# Fitting a nanobody to ribonuclease P protein subunit p29

A surface that mixes oily and charged side chains poses a double problem: a binder must cover the nonpolar parts closely without stranding a charge away from water. This site on ribonuclease P protein subunit p29, from Phlebotominae sand flies, presented such a mixture, with aliphatic and aromatic residues lying beside acidic and basic ones.

The target sequence, possibly one domain of the protein, was: MSSKHFICQRKGVSLDDAEMLHDLWSQYAEGFLKQHNINEDNVKSRSDLKDIVQKMELIGAKIEIKKAKCSSIVGTRGIIIMDSKNMLTLVNLAGRVIHLPKIDCVFEMSIGNLTLLVFGKFLTMRIADRCVKTYKNVLSHEL

The starting nanobody (VHH) was: QVQLVESGGGLVQPGRSLRLSCAASGYTFSDFVMAWYRQAPGKQRELVASIVSERLKGYADSVKGRFTISRDNGKNTVYLQMNSLKPEDTAVYYCNVLFDDYWGQGTQVTVSS

Computed backbone of the complex, before any changes:
């Protein structure tokens, strides 16, 4: 029986488990884009891309932090393991847990051959509450 | 306090099915990635299945197509449906939040003639 389950309080996690989660997410993410007819040829012309991506499950995504209030974490790569209203929790390449406030960050997220630039301030809702509101984000030109 | 209780294990013949249950109290499962692990005698604990959401589930290659993970958030319960059981599936099965390092006693599954 377990009495504690607060991942965000832990210093490190299994990289093998994180990579397995990422592999699962990658299959999901590619299928998600295909379901919405998003591909290399049309991604930059899709006016609905932001709305579609804001509804994506982010747990398991591999990201690279491109901007953050704390400049020491810029360039950090990690796998998202928790996605709360105001915070993302990542495990980095060394297996360390990093907490990233959404409000001030910009990160890259790769899905197959596409790279999305995601603005964290537009993800400050739980995924169940994310819809067509708060559209000030800019997605990657390389989508 | 948060507690996870596994149940549904037993002794079964090869080719039969079992359904494992994992009930939680003290928090809501929907915020966490839930997983089933197993540990056979003399082997390391391995991830068997994980569920992030209804549309995002993962399985180890050794159980893909035979096992199904599901979640009922209204009952705060995670299930593992295990079909076409093989002797190689014999293990203690544990439910947990993915990446949690605290483990309960689990539930024993034994597949034997």
């Amino acid at each position: 029986m377990s009495s504690k389950h607060f991942i965000c309080q832990r210093k490190g996690v299994s990289l093998d488990d994180a990579e397995m989660l990422h592999d699962l997410w990658s299959q999901y993410a590619e299928g998600f884009l295909k379901q919405h007819n998003i591909n290399e040829d049309n991604v930059k012309s899709r006016s609905d891309l932001k709305d579609i991506v804001q509804k994506m499950e982010l747990i398991g995504a591999k990201i690279e932090i491109k901007k953050a209030k704390c400049s020491s974490i810029v360039g950090t790569r990690g796998i998202i393991i928790m996605d709360s209203k105001n915070m993302l929790t990542l495990v980095n390449l060394a297996g360390r847990v990093i907490h990233l406030p959404k409000i001030d960050c910009v990160f890259e997220m790769s899905i197959g051959n596409l790279t999305l630039l995601v603005f964290g301030k537009f993800l400050t809702m739980r995924i169940a509450d994310r819809c067509v509101k708060t559209y000030k984000n800019v997605l990657s030109h390389e989508l | 306090q948060v507690q996870l209780v596994e149940s549904g294990g037993g002794l079964v013949q090869p080719g039969r099915s079992l359904r494992l249950s994992c009930a939680a109290s003290g928090y809501t499962f929907s915020d966490f990635v839930m997983a089933w692990y197993r540990q056979a005698p003399g082997k390391q604990r391995e991830l068997v299945a994980s569920i992030v959401s209804e549309r995002l589930k993962g399985y180890a290659d050794s159980v893909k197509g035979r096992f199904t993970i599901s979640r009922d958030n209204g009952k705060n319960t995670v299930y593992l449906q295990m079909n076409s059981l093989k002797p190689e599936d014999t293990a203690v099965y544990y439910c947990n939040v993915l990446f949690d390092d605290y483990w309960g006693q689990g539930t024993q599954v034994t597949v034997s003639s």

All structures and binding outcomes here were computed, and none was measured. Each candidate was made from the current lead, the best design so far, and compared with it. Mutations always refer to the binder, whose variable loops are CDR1, CDR2 and CDR3. Residues are numbered sequentially along each chain, not by an antibody scheme.

## 1. F99→N

With F99→N in place, the binder was predicted to fall far short of the starting design. In CDR3, F99 had rested against target I7, V13, D17, A18, L21 and I81, while its backbone hydrogen-bonded to target R10. The variant could not be placed reliably on the target. Asparagine is small and polar, and probably could not stand in for a phenyl ring on this largely hydrophobic patch.

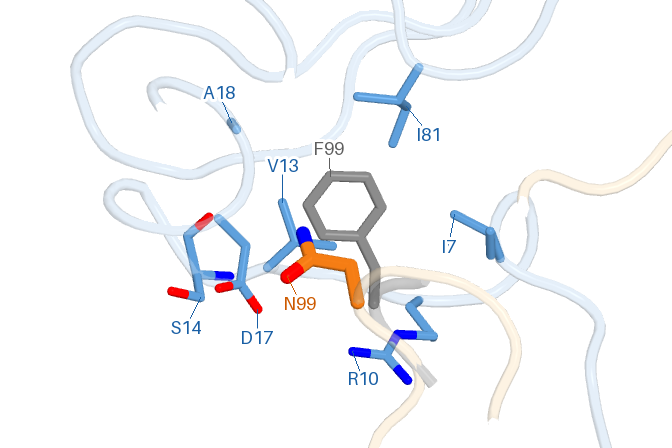
F99→N laid onto the earlier pose, with the old side chain gray, the new one orange and target residues, including I7, V13 and I81, blue. Each close-up shows one of several predicted models, with close polar atoms joined by dashes; some don't hold up in repeat predictions, and the text doesn't count them.

## 2. F99→W

For F99→W, predicted binding moved downward. Tryptophan preserved aromatic character, yet no dependable binding arrangement emerged. The loss was smaller than with asparagine, suggesting that the patch around target V13, A18 and I81 favored a nonpolar ring but was also selective about its size and shape.

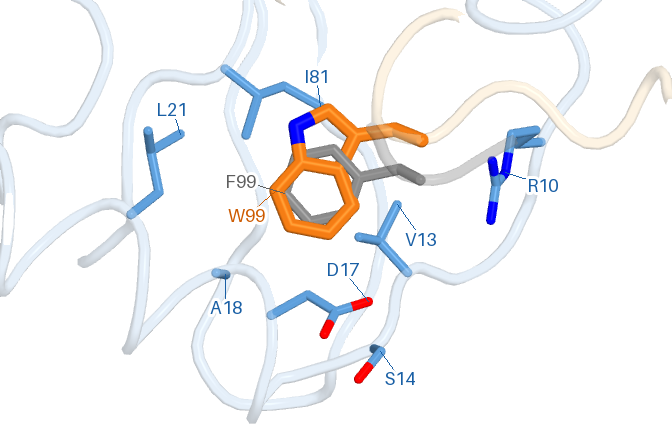
F99→W among target residues including V13, D17, A18, L21 and I81.

## 3. K57→R

The K57→R variant was predicted to bind about as well as the current lead and was not kept. Lysine at this CDR2 position only grazed target L24, and arginine did likewise. Exchanging one long, positive side chain for another at the margin of the interface apparently changed little.

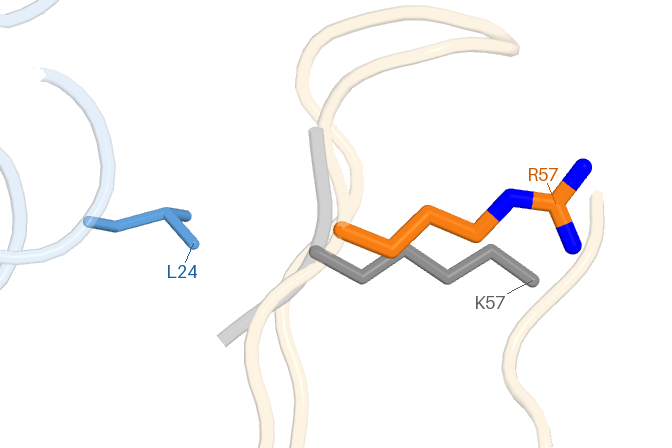
K57→R beside target L24.

## 4. L98→D

With L98→D, the binder was expected to hold the target far less avidly. L98 in CDR3 had lain against target L21, and the variant had no trustworthy modelled position. Aspartate is costly to remove from water, and a leucine neighbor offers its charge no compensation, which may explain the loss.

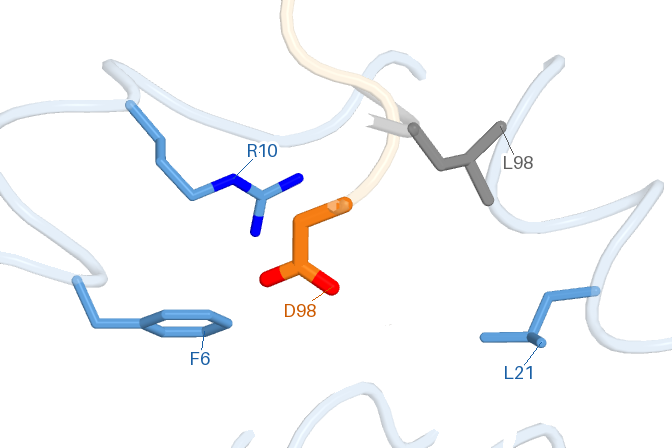
L98→D with target F6, R10 and L21.

## 5. V52→S

Carrying V52→S, the binder underperformed the current lead by a wide predicted margin. V52 in CDR2 had nestled against target E57 and I59, whereas the serine variant could not be positioned with confidence. Valine's branched hydrocarbon plausibly covered the isoleucine and the carbon stem of the glutamate in a way that a small, polar side chain could not.

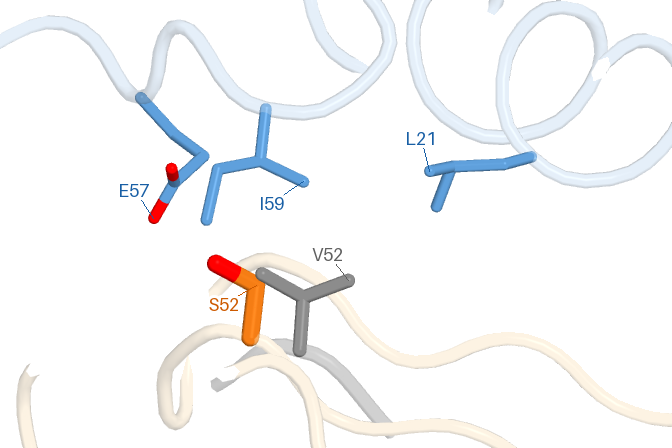
V52→S with target L21, E57 and I59.

## 6. V52→M + Y102→S

V52→M + Y102→S sent predicted binding sharply downward. Binder V52 had touched target E57 and I59, while Y102 in CDR3 had no consistent partner. No reliable complex emerged for the pair. A long methionine may have fitted poorly where compact valine sat, but neither mutation was tried alone, so the blame could not be assigned.

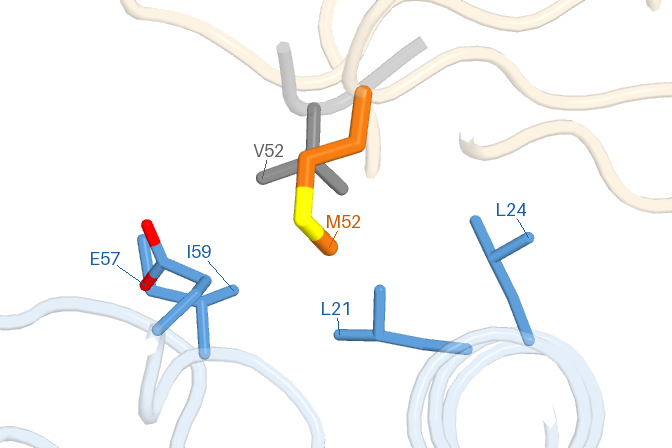
V52→M with target L21, L24, E57 and I59.

## 7. L56→Y + N96→S

The L56→Y + N96→S variant was predicted to bind worse. In CDR2, tyrosine retained leucine's contacts with target L24, W25, Y28 and E57 and added hydrogen bonds to the backbone of target W25 and I59. Position 96 in CDR3 made no lasting contact before or after.

However, the binder shifted, and its F99 lost contact with target I7. New hydrogen bonds need not pay for a disturbed fit elsewhere, although either mutation could have caused this disturbance.

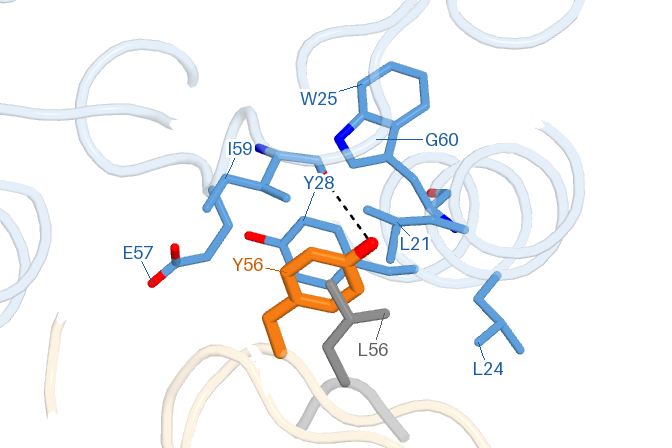
L56→Y among target residues including L24, W25, Y28, E57 and I59.

## 8. Y102→R

With Y102→R, the prediction was that the binder might well hold the target just as before. Arginine reached target F6, whereas tyrosine at this CDR3 position had lacked a regular partner. Arginine can lie against an aromatic ring, but the added contact brought no evident benefit, and the starting design remained the current lead.

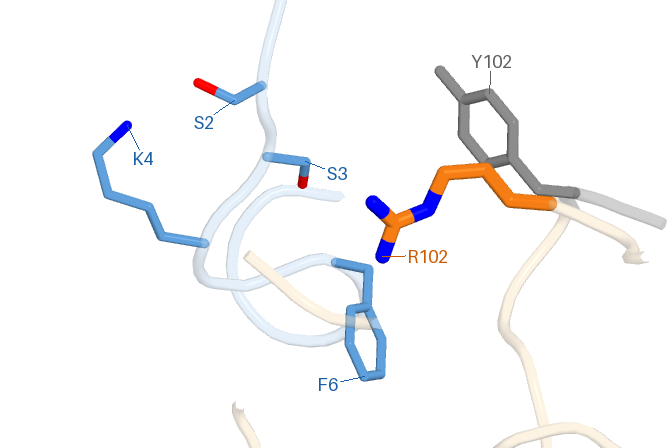
Y102→R with target S2, S3, K4 and F6.

## 9. Y27→F + F32→V

With Y27→F + F32→V in place, the binder was predicted to outperform the current lead, and both CDR1 mutations were carried forward. Position 27 had no stable target contact with either ring, and V32 touched target M82 as F32 had.

The binder settled differently, however. Its D31 gained a backbone-to-backbone hydrogen bond with target D83 and contact with target S84, while its V33 met target L21. A smaller residue at 32 may have let the loop sit closer, but the two mutations were not tested separately.

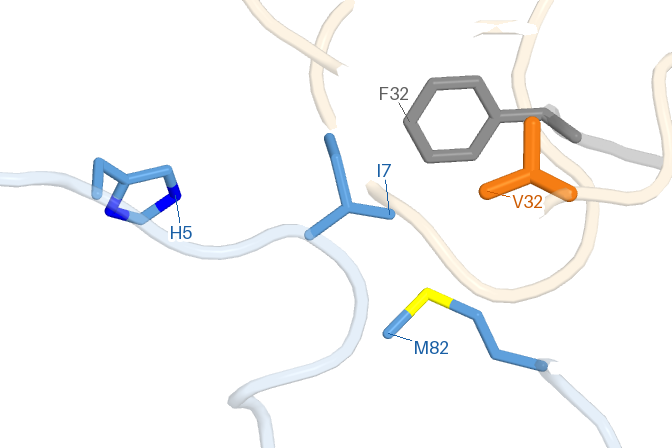
F32→V with target H5, I7 and M82.

## 10. L56→I

For L56→I, the direction of predicted binding was upward, and this candidate became the current lead. Isoleucine met the same target residues as leucine: L24, W25, Y28 and E57. Elsewhere, binder D31 gained a salt bridge with target R126, and binder V33 lost contact with target I59.

Isoleucine branches closer to the backbone than leucine, which may have suited this aromatic and aliphatic surface. The contacts alone did not show whether local fit or the salt bridge mattered more.

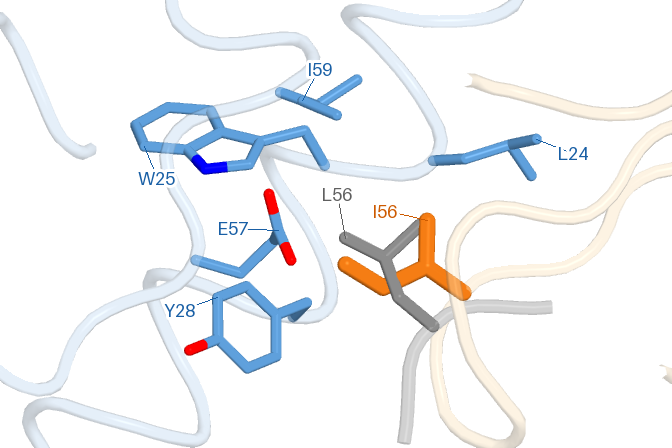
L56→I with target L24, W25, Y28, E57 and I59.

## 11. F27→L

The F27→L variant was computed to bind worse. In the current lead, F27 had come to rest on target I7, whereas leucine met target F6 instead. Further along CDR1, D31 lost its packing and backbone hydrogen bond with target D83, and binder V32 parted from target M82. The ring therefore seemed to help hold the rest of the loop in place.

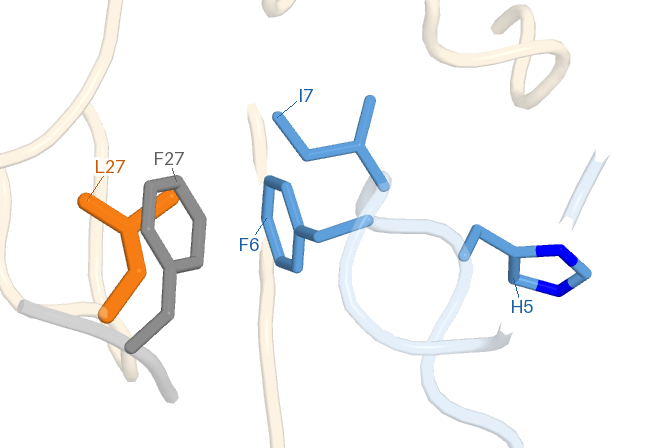
F27→L with target H5, F6 and I7.

## 12. D101→F

With D101→F, the binder was expected to grip the target less avidly. D101 in CDR3 had only brushed target Q9 and K11, and phenylalanine found no persistent partner. The mutation removed a negative charge near a lysine and probably left an oily ring exposed at a polar edge.

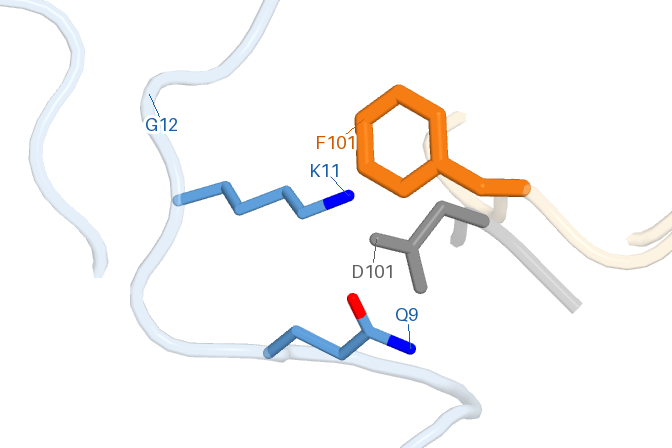
D101→F with target Q9, K11 and G12.

## 13. V32→I

With V32→I in place, the binder fell far behind the current lead in predicted binding. Isoleucine still touched target M82, but the binder moved on the target. One extra methylene group may have been too much for the arrangement adopted with valine. The larger phenylalanine had occupied this position in the starting design, but with the binder seated differently.

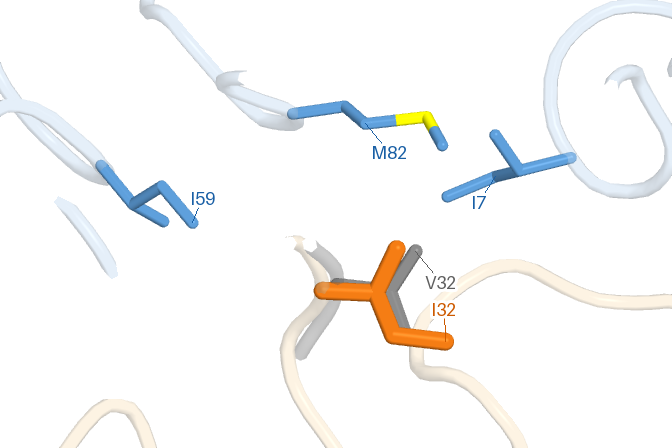
V32→I with target I7, I59 and M82.

## 14. D101→W

D101→W moved predicted binding downward. Aspartate's glancing contacts with target Q9 and K11 gave way to an equally faint one with target C8. As with phenylalanine, a large aromatic group apparently found too little to cover to make up for the lost acid.

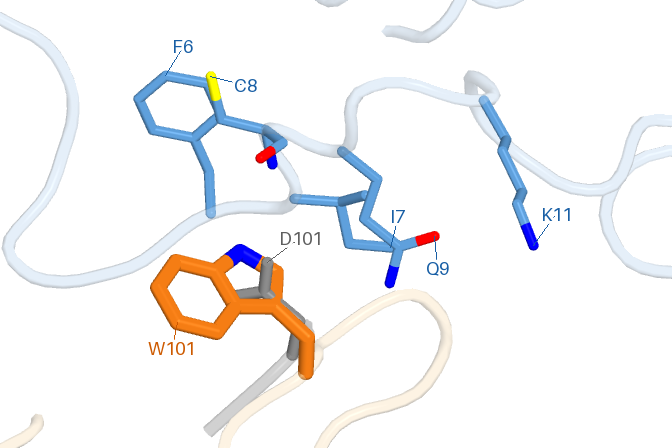
D101→W with target F6, I7, C8, Q9 and K11.

## 15. V52→E + F99→L

The V52→E + F99→L variant was predicted to bind far worse. Binder V52 had lain against target E57 and I59, and binder F99 against target V13, D17, A18 and I81. With both replaced, the binder's placement became uncertain. Glutamate may have been repelled by target E57, and leucine may have underfilled the space left by the ring, but their effects could not be separated.

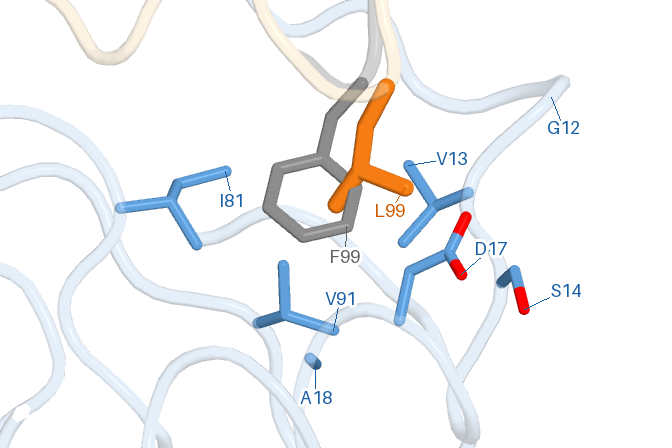
F99→L laid onto the earlier pose, among target residues including V13, D17, A18 and I81.

## 16. D100→S

With D100→S, the binder was expected to bind more avidly, and the mutation joined the current lead. D100 in CDR3 had hydrogen-bonded to target H5 and the backbone of target C8. Serine made no sustained contact, while neighboring binder D101 settled against target Q9.

These contacts did not readily explain the gain. Possibly the aspartate's hydrogen bonds had not repaid the cost of drawing its charge partly out of water.

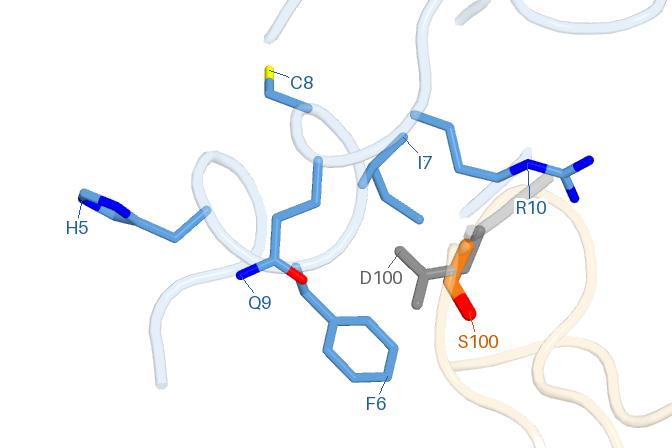
D100→S among target residues including H5, C8, Q9 and R10.

## 17. D101→E

With D101→E in place, the binder roughly matched the current lead in predicted binding, and aspartate was retained. The longer glutamate gave up the contact with target Q9 at no apparent cost. Set beside the two aromatic replacements, this suggested that charge or polarity mattered more here than any particular contact.

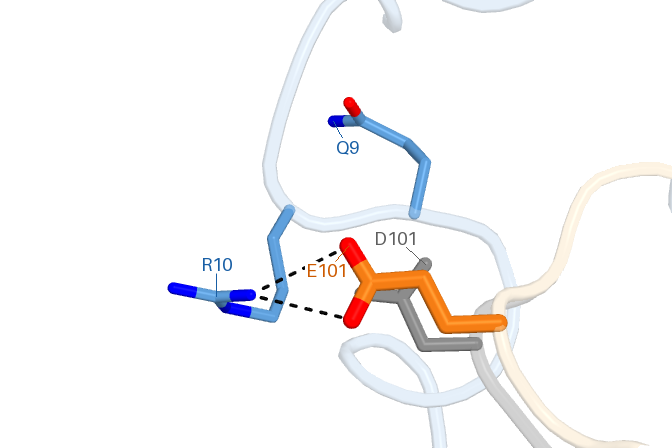
D101→E with target Q9 and R10.

## The resulting design

The best design combined Y27→F + F32→V + L56→I + D100→S. It was predicted to bind far better than the starting nanobody, and its interface was modelled with confidence.

Its sequence was: QVQLVESGGGLVQPGRSLRLSCAASGFTFSDVVMAWYRQAPGKQRELVASIVSERIKGYADSVKGRFTISRDNGKNTVYLQMNSLKPEDTAVYYCNVLFSDYWGQGTQVTVSS

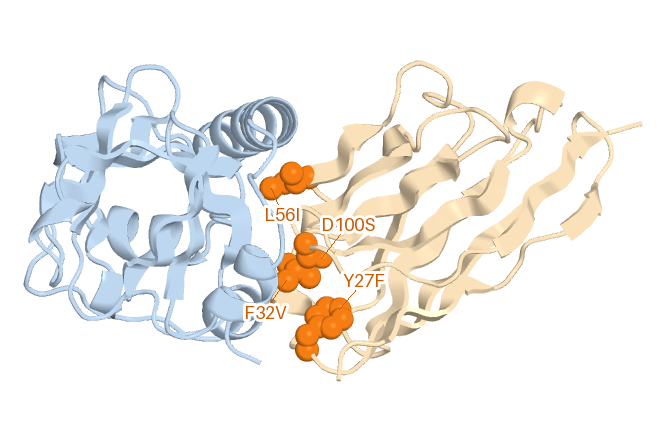
The whole final complex, with the target pale blue, the binder pale orange and the side chains that differ from the start as orange spheres.

## What this target wants from a binder

The predictions favored closely sized hydrophobic side chains at the center of the interface. Binder F99 covered target V13, D17, A18, L21 and I81, binder V52 met target E57 and I59, and binder I56 lay against target L24, W25, Y28 and E57. The preferred shapes were a phenyl ring at 99 and compact aliphatic groups branching near the backbone at 52 and 56.

In CDR1, they favored phenylalanine over leucine at 27 and a small valine at 32 against target M82, with binder D31 hydrogen-bonded backbone to backbone with target D83. Along CDR3, serine was preferred to aspartate at 100, and either acid served at 101. Binder positions 57 and 102 tolerated arginine without gain.

The changes to avoid, by these predictions, were polar or charged replacements at binder positions 52, 98 and 99, extra bulk at 32 or 99, and aromatic rings at 101. Overall, they favored a snug nonpolar fit and a well-seated CDR1 over added side-chain hydrogen bonds.